Researcher: The target is peptide-methionine (R)-S-oxide reductase: MNTKKLTPEQHHILEEKGTEPPFSGTLLHNTKKGTYRCAACGNEIFSSDTKFDSDCGWPSFSDAKKGSIKLSEDNSLGIKRIEVTCTHCGGHLGHLFDDGPKPTGKRYCINSLAMEFKEKK

The starting binder is an antibody Fv: VH: EVQLVQSGAEVKKPGASVKVSCKASGYTFTDYTIHWVRQAPGQGLEWIGGIFPHDGATIYRRKFQGRVTMTADTSTSTVYMELSSLRSEDTAVYYCARLSVIGFDYWGQGTLVTVSS VL: DVQVTQSPSSLSASVGDRVTITCRSSQSLSYTPGPRLLSWYLHKPGKAPQLLIYEISRRLSGVPDRFSGSGSGTDFTLTISSLQPEDFATYYCMQISQVPYTFGQGTKVEIK

Backbone model:
């Protein structure tokens, strides 16, 4: 796997499983057409077509590219959450919630620092 | 070296407005949000709101909505906070602070705003 | 809105004492996407606030080992294991897991 050199802040998210503060990420308000890729390895994970405004303060997606992510249980805070990681490099991306829009009902709540956006054309 | 340098102290009358500047240096200005926090005499710290210099988007604490305006000038790497309809309760030291993934890691030196009749 | 409340509001201590400050949130931070986004700041008169602890328990680079943080859910603690002269200040917890961001009311640590 060919991984990029991460900034300290990207490393804090992807490698150390940190969470960026709400309303802090540069991709939060991005409305451009394109793809969201893992910042560590370039794996394509989300399409702009699945991005929606959730008012939670993090980039939110209703669906992920098939096979691009791994879901695992995260009990680190005494409650169950579902961690979302990149399948190619294992980098931490964020968490999945069941309060998303129909038809998926899913909200992938993803750190801007975990992603790089590639604009279409 | 990251620095946030604020404009000097202000004395205002009730009903006036004040505009405080916060000039950033030592990092990529558009990569981080800048927030404002105040402390009235004898009181704790209070978050006011923040701005994305990247696109000019703002978020304000509800009690300040309608009285506060934050703007950013990317050509000078400066954020401004304007507070209108000043009252004596707005007397405080106003800080700007950079928000990073770890929290408010760099702060301005503070600007005393005094509102008196 | 999430409020955070500190205890005690003030305390007196001597150099070398162990000091414990608690911070309680009005609702569990565990139910937000950023449930670990609780931090501790030190503030001295005439100076800007200074970040000490982020994500509940992580020390900022350069912060001495005597500072530690712990907690989860609604209950969080800052501990200073052996108080030093430079530690007399007001300490604030802050949650940034949910907007509006909120500070505790502060805990003033005084000499004596």
């Amino acid at each position: 796997m060919n991984t990029k050199k991460l900034t300290p802040e990207q490393h804090h998210i992807l490698e150390e499983k940190g969470t960026e503060p709400p309303f802090s990420g540069t991709l939060l308000h991005n409305t451009k057409k394109g793809t969201y890729r893992c910042a560590a390895c370039g794996n394509e994970i989300f399409s702009s077509d699945t991005k929606f405004d959730s008012d939670c303060g993090w980039p939110s997606f209703s669906d992920a590219k098939k096979g691009s992510i791994k879901l695992s249980e995260d009990n680190s805070l005494g409650i169950k959450r579902i961690e979302v990681t990149c399948t190619h490099c294992g980098g931490h991306l964020g968490h999945l919630f069941d309060d998303g829009p129909k038809p998926t009902g899913k909200r992938y709540c993803i750190n801007s620092l975990a992603m790089e956006f590639k604009e279409k054309k | 070296e990251v620095q946030l340098v604020q404009s000097g102290a202000e004395v205002k009358k009730p009903g006036a407005s004040v505009k405080v500047s916060c000039k950033a240096s030592g990092y990529t200005f558009t990569d981080y949000t800048i927030h404002w926090v105040r402390q009235a005499p004898g009181q704790g710290l209070e978050w006011i709101g923040g701005i994305f210099p990247h696109d000019g988007a703002t978020i304000y604490r509800r009690k300040f909505q309608g009285r506060v305006t934050m703007t950013a000038d990317t050509s000078t790497s400066t954020v401004y906070m304007e507070l209108s309809s000043l009252r004596s309760e707005d007397t405080a030291v106003y800080y700007c602070a950079r928000l990073s993934v770890i929290g408010f890691d760099y702060w301005g030196q503070g600007t005393l705003v005094t509102v008196s009749s | 809105d999430v409020q955070v409340t500190q205890s005690p509001s003030s305390l007196s201590a001597s150099v070398g004492d162990r000091v414990t400050i608690t911070c309680r949130s009005s609702q569990s931070l565990s139910y937000t996407p950023g449930p670990r986004l609780l931090s501790w700041y030190l503030h001295k008169p005439g100076k800007a606030p200074q970040l000490l602890i982020y994500e509940i328990s992580r020390r900022l680079s350069g912060v001495p080992d005597r500072f530690s943080g712990s907690g989860s859910g609604t209950d969080f603690t800052l501990t200073i294991s052996s108080l030093q002269p430079e530690d007399f200040a007001t300490y604030y917890c802050m949650q940034i897991s949910q907007v509006p961001y909120t500070f505790g009311q502060g805990t003033k640590v005084e000499i004596k």

How does it sit?

Modeller: Every structure and outcome here is a computational prediction, with no assay behind it. Numbering runs sequentially along the target, heavy chain (HC) and light chain (LC).

HC Val101 nestles among target Glu9, His12, Ile13, Glu20 and Leu113. HC Leu99 and LC Ile96, Val99 and Tyr101 cover the target loop from Pro21 to Phe23, with HC Phe52 alongside. CDR-L1 reaches target Trp58, Leu77, Ile79 and Arg81.

Researcher: Does tryptophan in place of HC Phe52 tend to improve or spoil binding?

Modeller: It is predicted to spoil it badly. In CDR-H2, phenylalanine lies against target Phe23, Ser24, Gly25, Leu28 and His29. Tryptophan adds hydrogen bonds to the target backbone but loses Ser24 and Leu28, so the larger ring probably fits poorly. Phenylalanine stays.

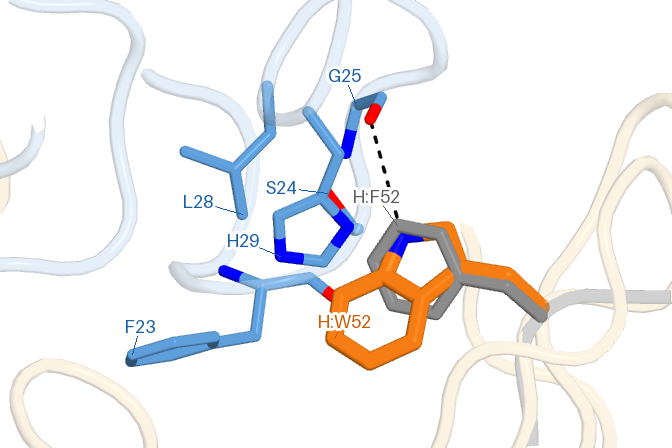
Tryptophan (orange) in place of HC Phe52 (gray), with target Phe23, Ser24, Gly25, Leu28 and His29 (blue). Here and below, any dashes link polar atoms that lie close in one sampled model; some don't hold up in repeat predictions, and the text doesn't count them.

Researcher: Is leucine in place of LC Ser30 better, worse or the same for binding?

Modeller: Better, by prediction, and this becomes the working design. The CDR-L1 serine rests on target Ile79, while leucine only grazes Leu77 and Ile79. A nonpolar side chain may suit that greasy patch, though such light contact explains little.

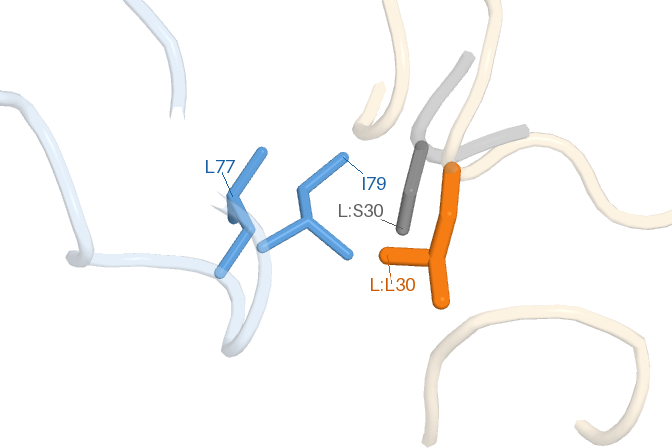
Leucine in place of LC Ser30, with target Leu77 and Ile79.

Researcher: Do arginine in place of HC Tyr32, valine in place of HC Ala57 and aspartate in place of HC Leu99 leave binding unchanged?

Modeller: No, predicted binding falls sharply, and none is kept. Arginine trades tyrosine's hydrogen bond to target Glu9 for a salt bridge, valine loosens contact with target His29, and aspartate puts a charge against nonpolar target Pro21. The pose shifts, and HC Phe52 loses target Phe23 and His29. No single mutation can be blamed.

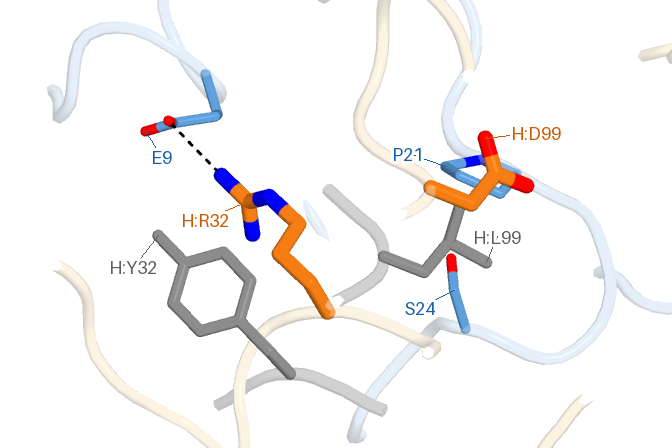
Arginine in place of HC Tyr32 and aspartate in place of HC Leu99, with target Glu9, Pro21 and Ser24.

Researcher: Do valine in place of HC Leu99, methionine in place of HC Val101 and tryptophan in place of LC Tyr101 compromise recognition?

Modeller: Yes, modelled recognition suffers severely, so the candidate is dropped. The original residues meet target Pro21, the helix around His12, and Pro22, respectively. No reliable pose emerges to show what their replacements do.

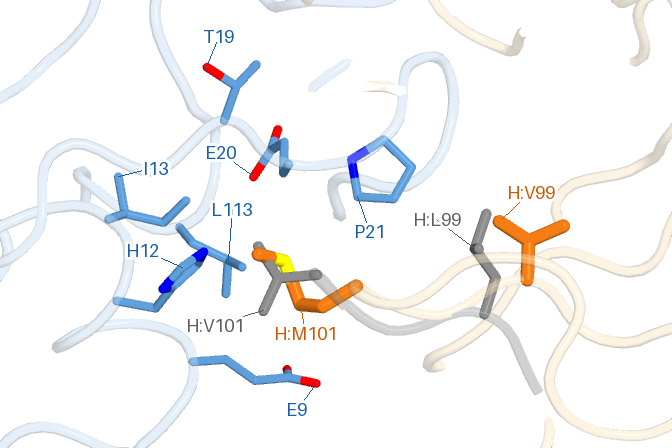
Methionine in place of HC Val101 and valine in place of HC Leu99, with target His12, Ile13 and Pro21.

Researcher: Would serine in place of HC His54, histidine in place of HC Val101 and methionine in place of LC Leu30 make a stronger or weaker candidate?

Modeller: Far weaker, the predictions say, so the working design stands. HC His54 and LC Leu30 only skim the target, whereas HC Val101 is closely surrounded. Histidine might crowd that site, but the pose is uncertain and the mutations come together.

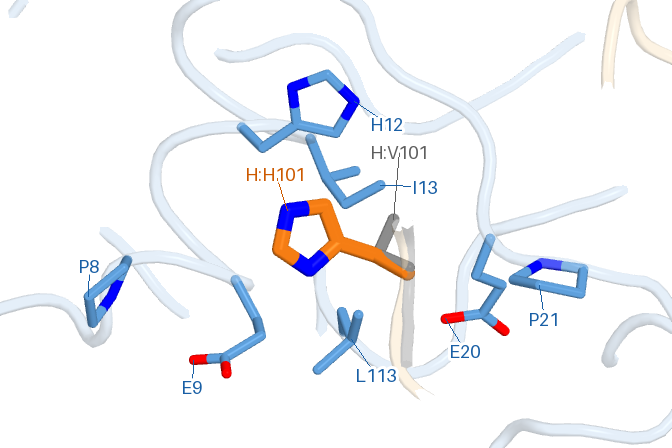
Histidine in place of HC Val101, with target Glu9, His12, Ile13 and Glu20.

Researcher: Does the candidate with tyrosine in place of HC Ile102 gain or lose affinity?

Modeller: It gains predicted affinity and is carried forward. This CDR-H3 isoleucine has no lasting target contact, while tyrosine lies against target Glu9, probably thanks to its longer reach. LC Arg58 also gains contact with target His12.

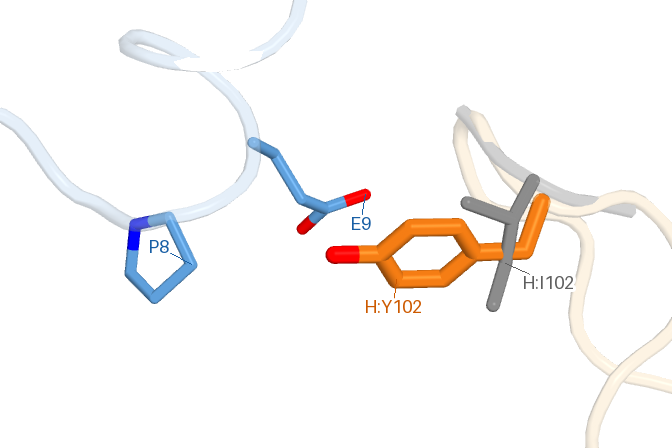
Tyrosine in place of HC Ile102, with target Pro8 and Glu9.

Researcher: Does threonine in place of HC Tyr102 improve or spoil binding?

Modeller: It is expected to spoil it, so tyrosine stays. The shorter threonine loses target Glu9, supporting the idea that reach matters here.

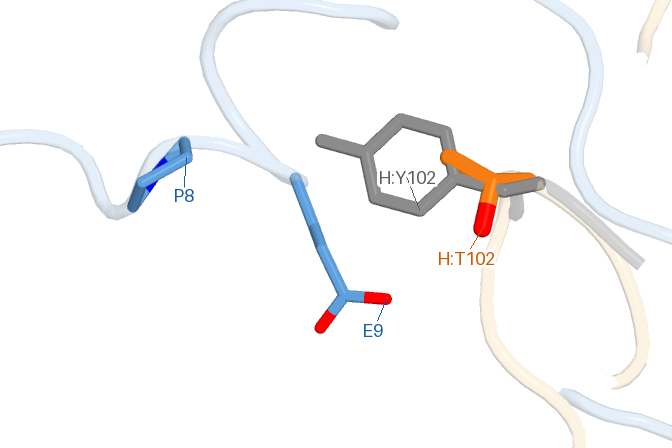
Threonine in place of HC Tyr102, with target Pro8 and Glu9.

Researcher: With leucine in place of HC Tyr102, tryptophan in place of LC Leu37 and aspartate in place of LC Ser97, is binding better, worse or the same?

Modeller: Far worse, as computed, and all are discarded. The tyrosine that meets target Glu9 is gone. Both original LC residues brush target Pro22 and Trp58, where bulk or charge may be unwelcome, but there is no dependable pose to confirm that.

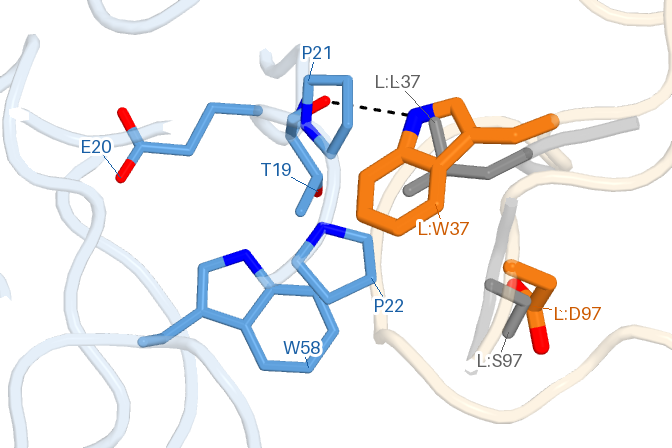
Tryptophan in place of LC Leu37 and aspartate in place of LC Ser97, with target Thr19, Pro22 and Trp58.

Researcher: Is binding unchanged by glutamine in place of HC Thr33, phenylalanine in place of HC Leu99 and alanine in place of LC Gly34?

Modeller: No, predicted binding drops steeply, so none is adopted. Glutamine exchanges threonine's contact with target Ser24 for a hydrogen bond to the Phe23 backbone. Phenylalanine keeps target Pro21 and Ser24, and alanine settles against target Trp58. These contacts don't explain the loss.

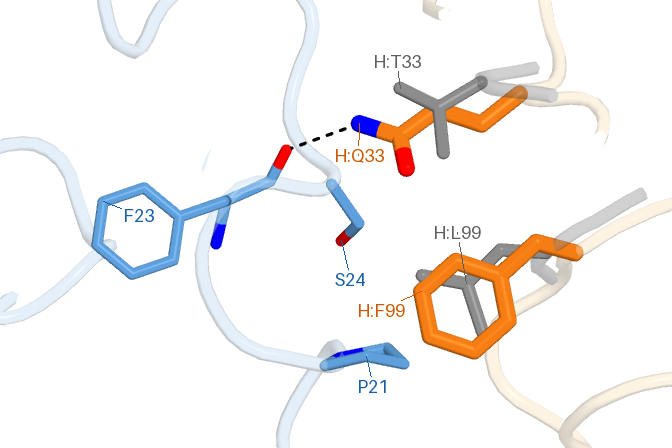
Phenylalanine in place of HC Leu99 and glutamine in place of HC Thr33, with target Pro21, Phe23 and Ser24.

Researcher: Does tyrosine in place of LC Leu37 compromise recognition?

Modeller: Yes, heavily in the predictions, and leucine remains. This CDR-L1 leucine lightly borders target Thr19 through Pro22, and Trp58. Tyrosine leans on Thr19, and its large, polar-tipped ring may be too much for the space.

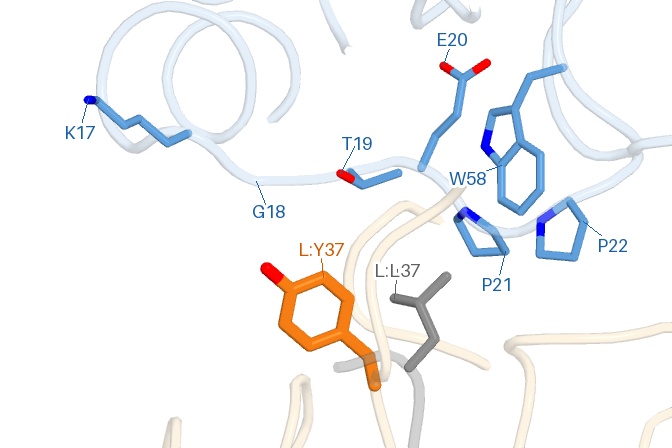
Tyrosine in place of LC Leu37, with target Thr19, Glu20, Pro21, Pro22 and Trp58.

Researcher: Would isoleucine in place of LC Gly34, methionine in place of LC Glu55 and asparagine in place of LC Tyr101 give a stronger or weaker candidate?

Modeller: A much weaker one is predicted, and it is set aside. Glycine sits near target Thr19 and Trp58, glutamate hydrogen-bonds to target His12, and tyrosine holds target Pro22. The candidate cannot be placed with confidence, leaving the cause open.

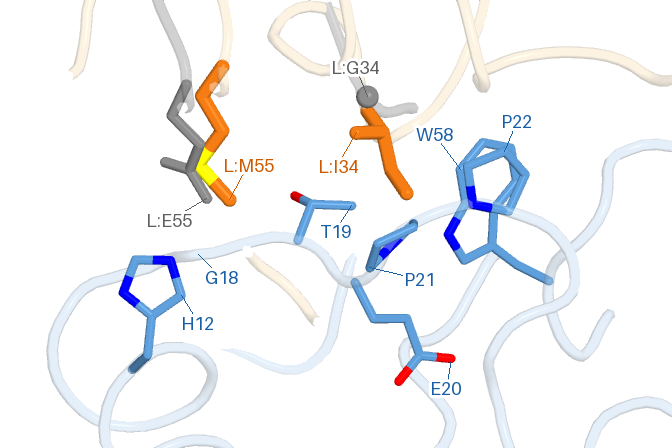
Isoleucine in place of LC Gly34 and methionine in place of LC Glu55, with target His12, Thr19 and Trp58.

Researcher: Does leucine in place of HC Phe52 bring a gain or loss of affinity?

Modeller: A computed gain, so it joins the working design. Leucine gives up the ring's contacts with target Phe23, Leu28 and His29 and merely brushes Ser24, Gly25 and Thr26. HC Leu99 also loses target Ser24. Lost contacts don't explain a gain, but given tryptophan's result, less bulk may suit this position.

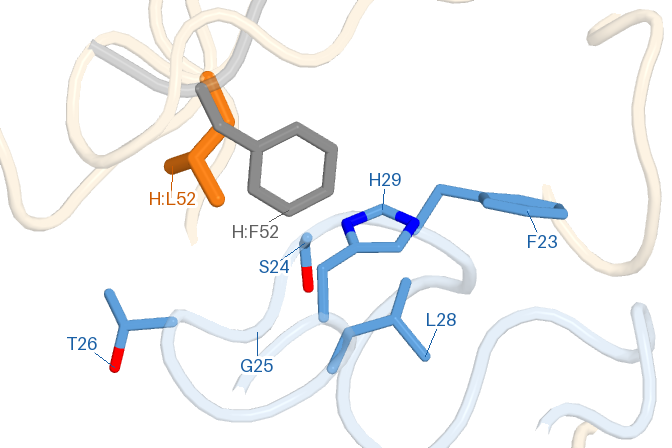
Leucine in place of HC Phe52, with target Phe23, Ser24, Gly25, Thr26, Leu28 and His29.

Researcher: Do proline in place of HC Asp31, methionine in place of LC Pro33 and phenylalanine in place of LC Tyr101 improve or spoil binding?

Modeller: They are predicted to improve it, and all are kept. Methionine retains target Trp58 and Cys109, extends to Thr19, Ile110 and Asn111, and makes a backbone hydrogen bond to Arg81. Phenylalanine still covers target Pro22, without tyrosine's hydrogen bond. HC Pro31, like the aspartate, hardly reaches target Ser24 and Thr26. The flexible methionine may fill its site better, but its contribution isn't isolated.

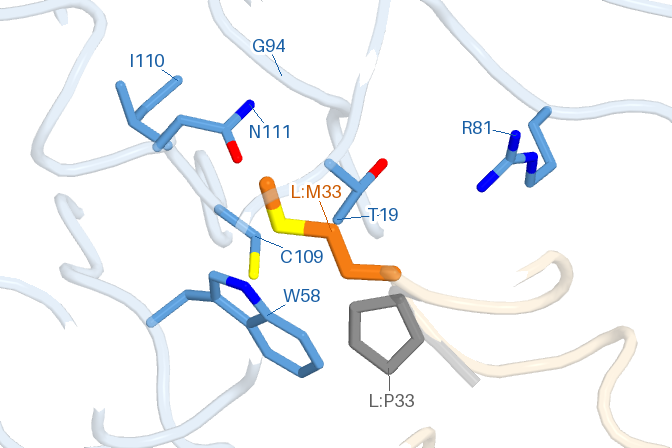
Methionine in place of LC Pro33, with target Thr19, Trp58, Arg81, Cys109, Ile110 and Asn111.

Researcher: Is alanine in place of LC Gly34, alone, better, worse or the same?

Modeller: About the same in predicted binding, so glycine stays. The added methyl firms up contact with target Thr19 and Trp58. Meanwhile LC Met33 exchanges target Ile110 and Asn111 for Phe97, and LC Glu55 loses a hydrogen bond to the target Thr19 backbone. These changes may cancel.

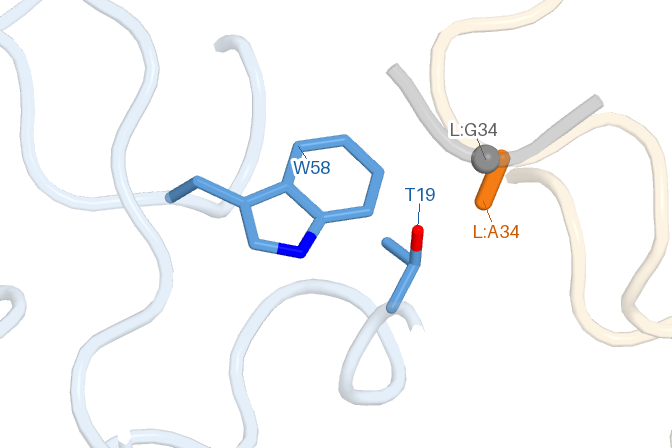
Alanine in place of LC Gly34, with target Thr19 and Trp58.

Researcher: Does tyrosine in place of HC Leu99 leave binding unchanged?

Modeller: No, modelled binding falls a long way, and leucine is retained. Both residues meet target Pro21, but with tyrosine, HC Val101 and LC Glu55 lose their hydrogen bonds to target Glu9 and Thr19, and LC Leu30 loses target Leu77. The ring may nudge the wider interface out of place.

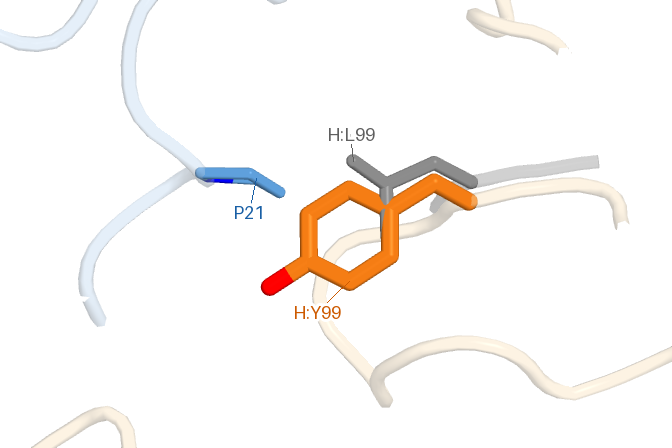
Tyrosine in place of HC Leu99, with target Pro21.

Researcher: Which design is best overall?

Modeller: The one with HC Pro31, Leu52 and Tyr102, and LC Leu30, Met33 and Phe101. It is predicted to bind far better than the start, with a confidently modelled interface: VH: EVQLVQSGAEVKKPGASVKVSCKASGYTFTPYTIHWVRQAPGQGLEWIGGILPHDGATIYRRKFQGRVTMTADTSTSTVYMELSSLRSEDTAVYYCARLSVYGFDYWGQGTLVTVSS VL: DVQVTQSPSSLSASVGDRVTITCRSSQSLLYTMGPRLLSWYLHKPGKAPQLLIYEISRRLSGVPDRFSGSGSGTDFTLTISSLQPEDFATYYCMQISQVPFTFGQGTKVEIK

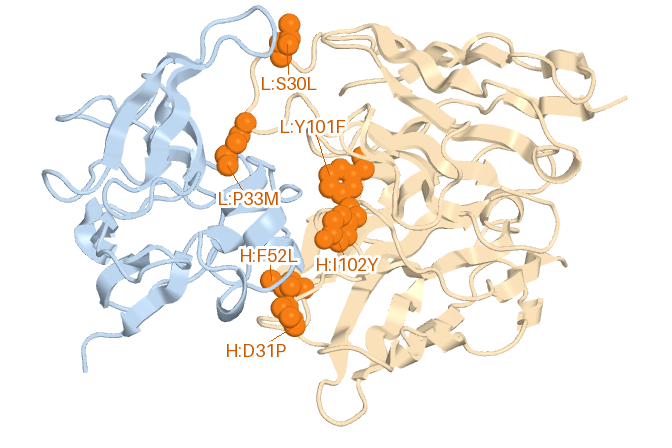
The final complex, with the target pale blue, the binder pale orange and the mutated side chains as orange spheres.

Researcher: What does this target want from a binder?

Modeller: The predictions favor nonpolar cover for target Pro21 to Phe23, from HC Ile59 and Leu99 and LC Ile96, Val99 and Phe101. At the target helix, they favor compact HC Val101, tyrosines at HC 32 and 102 against target Glu9, and LC Glu55 and Arg58 as polar partners for target His12 and Glu16. In CDR-L1, they favor leucine at LC 30 and, less certainly, methionine at LC 33.

Avoid extra bulk at HC 52, HC 99 and LC 37, where leucine fares better than each aromatic residue compared singly, and avoid shortening HC Tyr102 to threonine. Added hydrogen bonds or contacts do not by themselves mean better predicted binding.